User: The target is a DUF1311 domain-containing protein from Acinetobacter: MKKQTWTLLCLSLFLSTLSYAETTKLTQAQYDQKMAEYTATVNSTKTVLDAKDNPATATEMKTAFCQRMDAYHQIAALSKANIELSTASVMLMVANRYLDQQEKSLTDAGMNESAFCPTAKALNVEDTK

The starting nanobody, numbered sequentially along its chain, is: EVQLLESGGGLVQPGGSLRLSCAASGFTFDDSAMSWVRQAPGKGPEWVSGIDPEGGARYYARSVEGRFTISRDNSKNTLYLQMNSLRAEDTAVYYCAKAEGDYLDMFLISALHRGQGTLVTVSS

Structure prediction before any mutation:
Amino acid sequence: MKKQTWTLLCLSLFLSTLSYAETTKLTQAQYDQKMAEYTATVNSTKTVLDAKDNPATATEMKTAFCQRMDAYHQIAALSKANIELSTASVMLMVANRYLDQQEKSLTDAGMNESAFCPTAKALNVEDTK
Amino acid sequence: EVQLLESGGGLVQPGGSLRLSCAASGFTFDDSAMSWVRQAPGKGPEWVSGIDPEGGARYYARSVEGRFTISRDNSKNTLYLQMNSLRAEDTAVYYCAKAEGDYLDMFLISALHRGQGTLVTVSS
């Protein structure tokens, strides 16, 4: 004579949607779209960083360089997280090679990327070994 | 305008070899990164290999590494793919492709200008 409907299922849906921030596993199509976005950012910096006879100011060049570095970091991170997808291994290799070359160039000039390119991302203090 | 004409496809037995060629025109060939893309029957396109404009850096999908060799002759505006140790799963239409923008675009099928393709069939 009594049927109880379980309304508790609605609460689990709310919790699921609240914590949707961190997964980096993508389908091939989603990965390809992200790579297209990041490579478009790299391409947009060419007119400032790679052009001859460029009237860009030092601030504009620094901004473009730091945008390019961020795009390469995103390519590397997302490719590593999705290494099984088509092109991910070569994208990771190329991105790491570029980042390593820029790190060496900055180090040779007595700098590092975090000092040259301040980030909005909060610095997590991790125990170093 | 960009034109890419592939040739050298055909029927070959497993374990065999083929060499694909791509005649390029309508752009400055030695300024462009180039790729090979393949599409098997009923499947989406798959990036196979890429090469920088000078020919010094060469890249391969894991499925073909060690078996395929990409090369280019900038004096002849020609891209090549040497395919060795062919397998049934290599059966596909193979497309020569030009990167539309920067170096990284050679890895993105959506940023590639493809030719008409040449069919490779690996079957006993």
């Amino acid at each position: 004579m009594k049927k109880q409907t379980w309304t508790l299922l609605c609460l689990s849906l709310f919790l699921s949607t609240l914590s949707y921030a961190e997964t980096t596993k993508l389908t091939q199509a989603q990965y390809d779209q992200k790579m297209a976005e990041y490579t478009a950012t790299v391409n947009s910096t060419k007119t400032v960083l790679d052009a001859k006879d460029n009237p860009a100011t030092a601030t504009e060049m620094k901004t473009a360089f730091c945008q390019r570095m961020d795009a390469y970091h995103q390519i590397a991170a997302l490719s590593k997280a999705n290494i099984e997808l088509s092109t991910a291994s070569v994208m990771l290799m190329v991105a790491n090679r570029y980042l390593d070359q820029q790190e060496k160039s900055l180090t040779d000039a007595g700098m590092n990327e975090s000092a040259f390119c301040p980030t909005a991302k909060a610095l997590n203090v991790e125990d170093t070994k | 305008e960009v034109q890419l004409l592939e040739s050298g496809g055909g029927l070959v037995q497993p374990g065999g070899s083929l060499r694909l060629s791509c005649a390029a025109s309508g752009f400055t060939f030695d300024d462009s990164a180039m790729s090979w893309v393949r599409q098997a029957p009923g499947k989406g396109p798959e990036w196979v290999s890429g090469i920088d404009p000078e020919g010094g850096a060469r890249y391969y999908a894991r499925s073909v590494e060690g078996r395929f060799t990409i090369s280019r002759d900038n004096s002849k505006n020609t891209l090549y793919l040497q395919m060795n140790s062919l397998r049934a799963e290599d059966t596909a239409v193979y497309y020569c492709a030009k990167a539309e923008g920067d170096y990284l675009d050679m890895f993105l099928i959506s940023a590639l200008h493809r030719g008409q393709g040449t069919l490779v069939t690996v079957s006993s």

Model: All structures and binding outcomes here are computed predictions, so experiments might show something different.

User: Would the binder's F107N variant outcompete the starting design for the target?

Model: No, it is predicted to lose badly. F107, in CDR3, rests against the target's V90, M91 and V94, whereas the asparagine variant has no reliable bound arrangement. A small polar amide is probably a poor cover for this greasy patch.

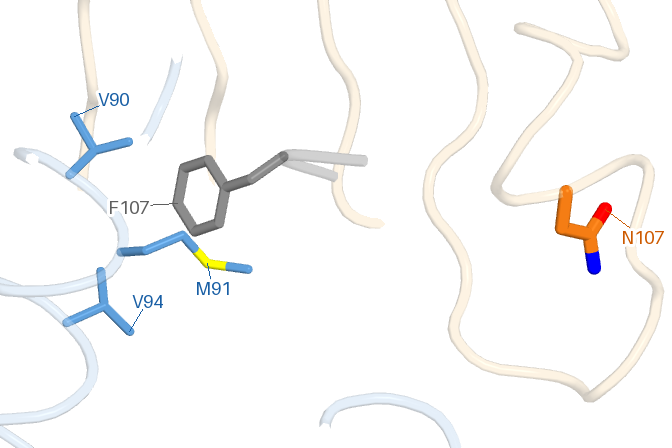
F107N is overlaid on the earlier pose, with the old side chain gray, the new one orange, and target V90, M91 and V94 blue. Here and below, any dashes link polar atoms that lie close in one sampled model; the text counts only contacts that most of the models share.

User: True or false: D105P with S110G would cost the binder some binding.

Model: True, the predicted loss is large. In CDR3, D105 hydrogen-bonds to target N43 and S110 grazes target A36. After both changes, the binder cannot be placed confidently. Proline cannot make that bond and may distort the loop, but the two effects are not separated.

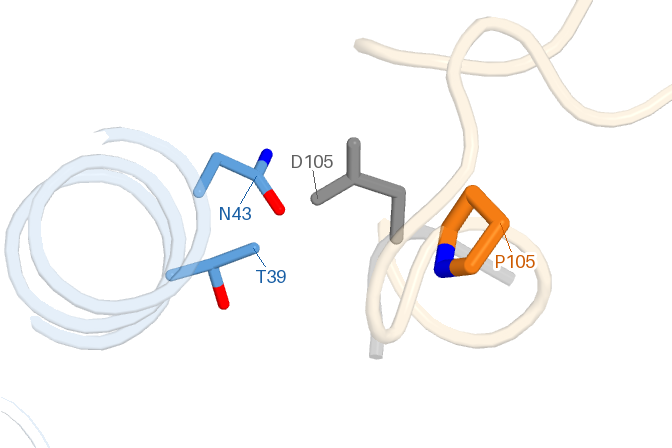
D105P is shown with target T39 and N43.

User: Will the target be bound less tightly after Y103I?

Model: No, more tightly in the prediction, making this the incumbent, or best design so far. Y103 in CDR3 lies against target V94, which isoleucine only brushes. Next door, binder D102 trades its contact and salt bridge with target K46 for a hydrogen bond to target Y72. The smaller side chain may let the loop settle better.

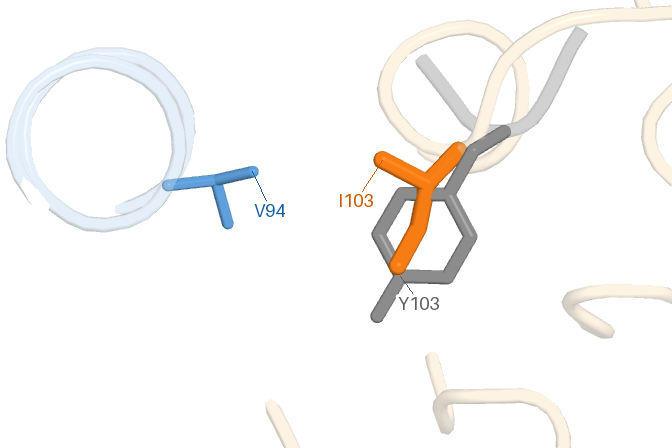
Y103I is shown with target V94.

User: How does D102G with S110R stack up against the incumbent?

Model: Ahead on predicted binding, so both changes carry forward. Glycine keeps the backbone hydrogen bond to target N43 but gives up target V42 and Y72, while binder L104 picks up V42. R110 hydrogen-bonds to target Q33 and leans on A36. Either a more flexible CDR3 or arginine's reach could be helping.

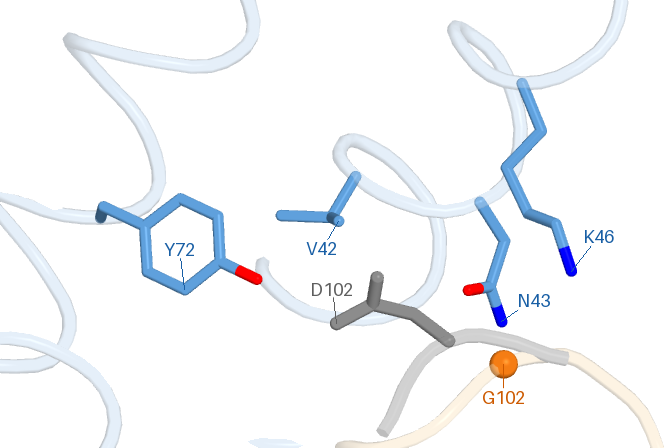
D102G is shown with target V42, N43, K46 and Y72.

User: Would A33Y, in the binder's CDR1, outcompete the incumbent?

Model: Yes, it is predicted to, and it becomes the new incumbent. Neither residue touches the target steadily, so direct contacts do not explain the gain. Binder I103 now sits against target V94, binder L104 exchanges V94 for target I75, and binder G102 loses its bond to target N43. Tyrosine may be reshaping CDR3 indirectly.

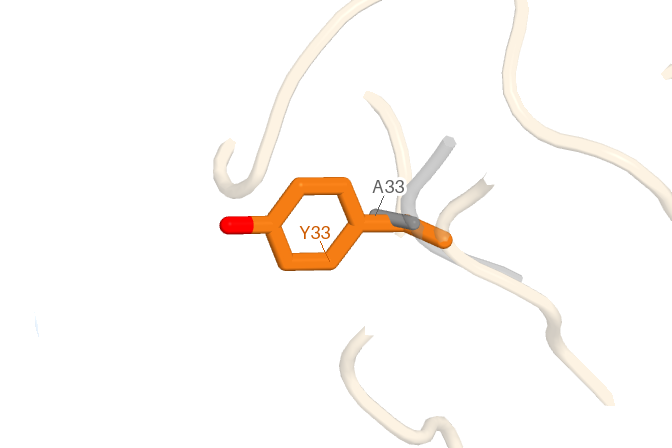
A33Y is shown with no target residue near enough to draw.

User: True or false: Y59D would weaken binding.

Model: True, modelled binding falls sharply. Y59 in CDR2 covers target V90, M93 and V94 and hydrogen-bonds to R97. Aspartate forms a salt bridge with R97 but retains only M93 of the other three. Among further losses is the hydrogen bond from binder R62 to the backbone of target I83. A charge pair apparently cannot replace the ring's broad nonpolar contact.

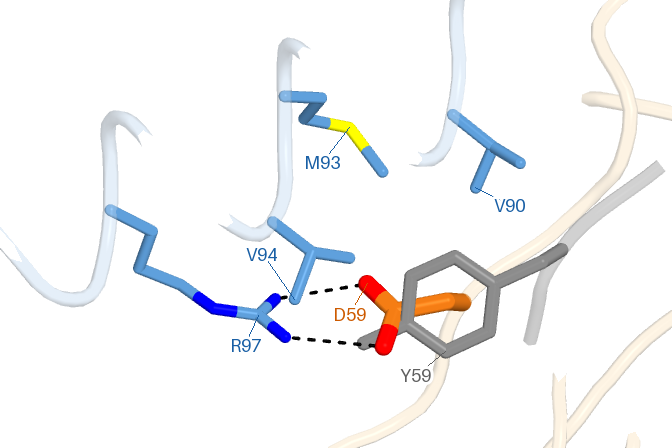
Y59D is shown with target V90, M93, V94 and R97.

User: Will the target be held less tightly after L104Y?

Model: Yes, much less tightly, by prediction. L104 in CDR3 nestles among target T39, V42, Y72 and I75. Tyrosine loses V42 but adds target M91 and V94, plus hydrogen bonds to the backbone of M91 and A95. These contacts do not explain the drop, though fitting a larger ring and burying its hydroxyl may be costly.

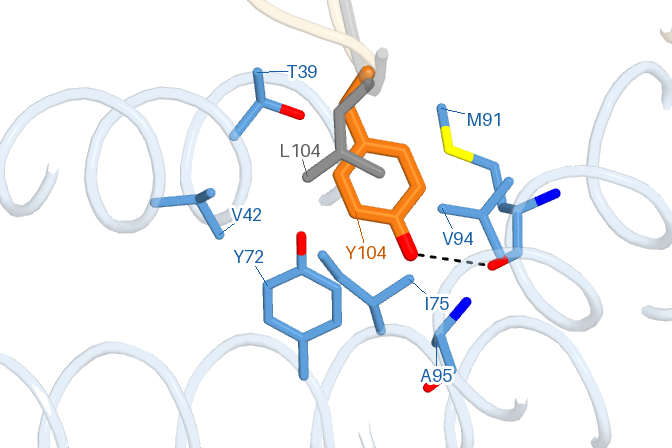
L104Y is shown with target T39, V42, Y72, I75, M91, V94 and A95.

User: How does D105V with F107Q compare with the incumbent?

Model: Far behind on computed binding, with no dependable placement on the target. Valine cannot reproduce D105's hydrogen bond to target N43, and glutamine puts a polar group where F107 meets target T87, V90, M91 and V94. The first step makes F107Q a suspect, but this pair does not isolate it.

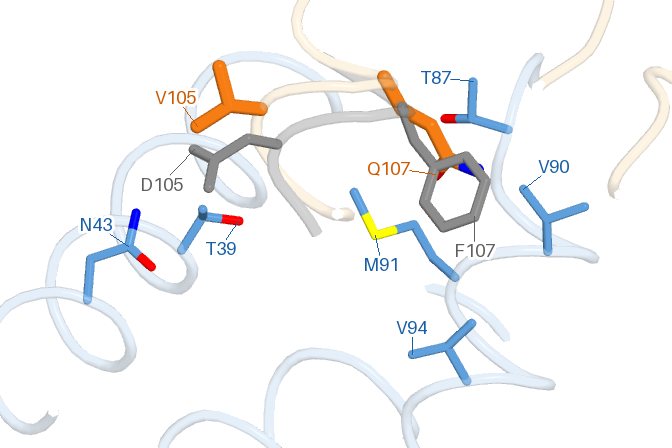
F107Q and D105V are overlaid on the earlier pose, with target T39, N43, T87, V90, M91 and V94.

User: Would F107Y outcompete the incumbent?

Model: No, it is expected to lose by a wide margin. The ring still meets target V90, M91 and V94 but leaves T87. Binder Y59 and R62 lose their hydrogen bonds, and binder L108 loses target M91. Even one added hydroxyl seems to unsettle the surrounding fit.

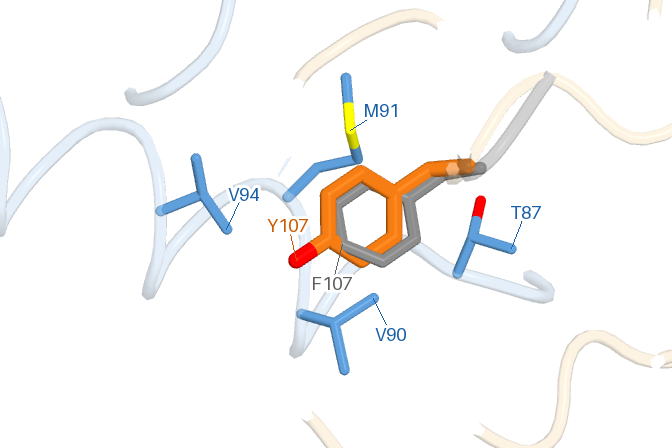
F107Y is shown with target T87, V90, M91 and V94.

User: True or false: Y59P with R110L would cost some binding.

Model: True, a great deal in the prediction. Proline keeps none of Y59's steady contacts with target V90, M93, V94 and R97. L110 meets target D32 instead of Q33 and A36, and binder I109 joins it there. Losing the ring plausibly matters, as with Y59D, though both changes could contribute.

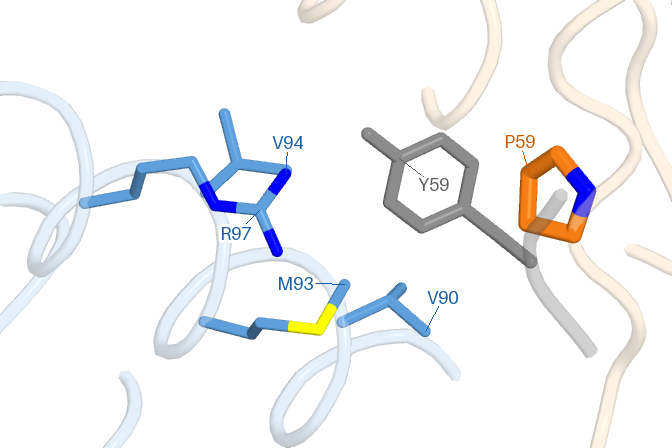
Y59P is shown with target V90, M93, V94 and R97.

User: Will the target be bound less tightly if F107N is made on the current incumbent?

Model: Yes, predicted binding is again far weaker. Phenylalanine's hold on target T87, V90, M91 and V94 gives way to an uncertain binding position. The changes accepted since the first step apparently do not make this ring dispensable.

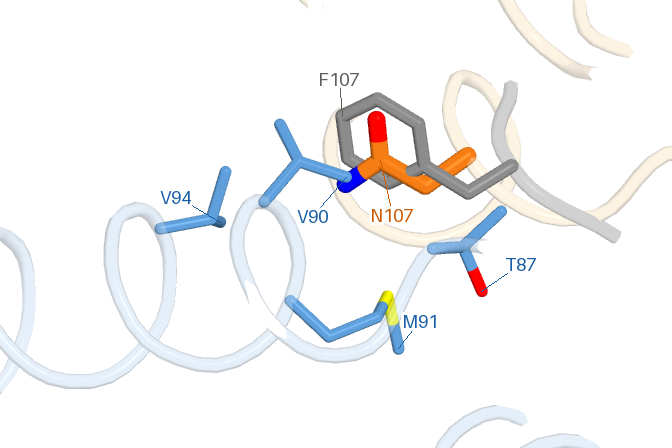
F107N is shown with target T87, V90, M91 and V94.

User: How does F107V stack up?

Model: Far behind the incumbent in modelled binding. Valine keeps target T87, V90 and M91 but misses V94. Binder W47, R62 and L108 also lose target T87, I83 and A36, respectively. Being nonpolar seems insufficient here without phenylalanine's size and shape.

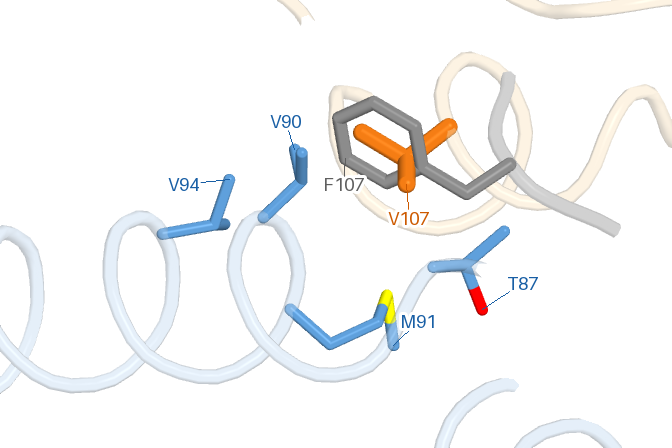
F107V is shown with target T87, V90, M91 and V94.

User: Would R110S outcompete the incumbent?

Model: Plausibly not; they are predicted to be evenly matched, so R110 stays. Serine gives up the hydrogen bond to target Q33 and only skims A36. Since this restores the original residue, it suggests that D102G supplies the gain in the fourth step, although A33Y is now present too.

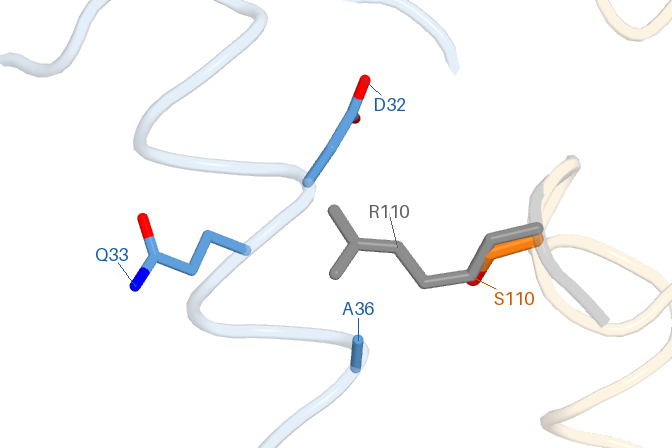
R110S is shown with target D32, Q33 and A36.

User: True or false: R110N would sacrifice some binding.

Model: False; predicted binding is about the same, and the incumbent stands. Asparagine has no lasting target contact, so arginine's contacts with target Q33 and A36 appear to add little.

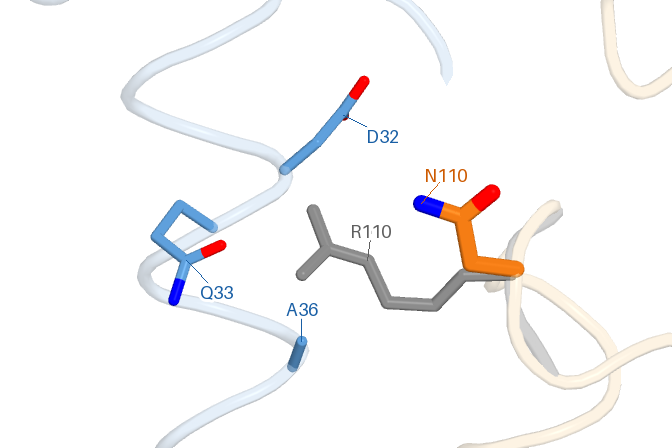
R110N is shown with target D32, Q33 and A36.

User: Will the target be gripped less tightly after I103M with L108Y?

Model: Yes, far less tightly, as modelled. M103 still touches target V94. In the same loop, L108 contacts target M35, A36, T39 and M91, whereas tyrosine keeps only A36 and adds D32. Binder L104, F107 and R110 lose target I75, T87 and Q33, respectively. Tyrosine may be too bulky for leucine's niche, but methionine could share the blame.

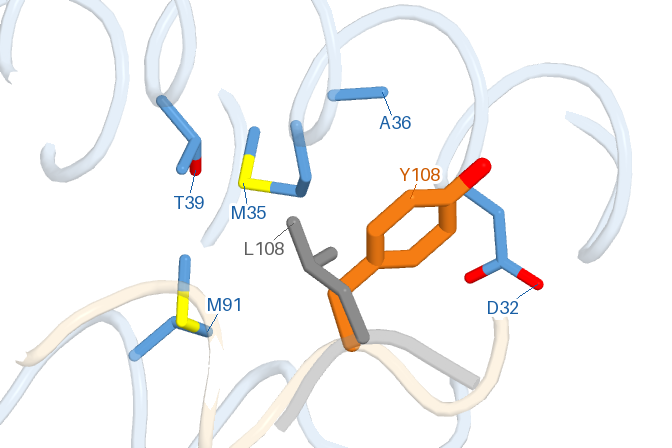
L108Y is shown with target D32, M35, A36, T39 and M91.

User: Which design comes out best overall?

Model: The one carrying A33Y, D102G, Y103I and S110R, which has a confidently modelled interface and is predicted to bind far better than the start: EVQLLESGGGLVQPGGSLRLSCAASGFTFDDSYMSWVRQAPGKGPEWVSGIDPEGGARYYARSVEGRFTISRDNSKNTLYLQMNSLRAEDTAVYYCAKAEGGILDMFLIRALHRGQGTLVTVSS

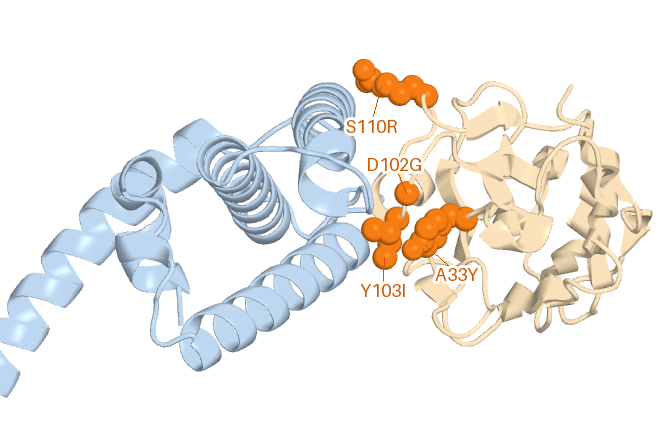
The final complex shows the target in pale blue and the binder in pale orange, with side chains that differ from the start as orange spheres.

User: What does this target want from a binder?

Model: The predictions favor closely fitted nonpolar side chains against its helices. That means phenylalanine at binder 107 over target V90, M91 and V94, and leucine at 104 among target T39, V42, Y72 and I75. Tyrosine at 59 combines nonpolar coverage with a hydrogen bond to target R97.

Binder L108 and the hydrogen-bonding D105 also look worth keeping, though the evidence comes only from paired changes. Framework W47 and R62 make contacts but are never varied. The predictions also favor isoleucine at binder 103, tyrosine at 33 and probably glycine at 102, perhaps through loop shape, while 110 accepts arginine, serine or asparagine.

They argue against asparagine, valine or tyrosine at binder 107, removing the ring at 59, and tyrosine at 104 or, less certainly, 108. On this surface, a new hydrogen bond or salt bridge does not appear to repay a poorer nonpolar fit.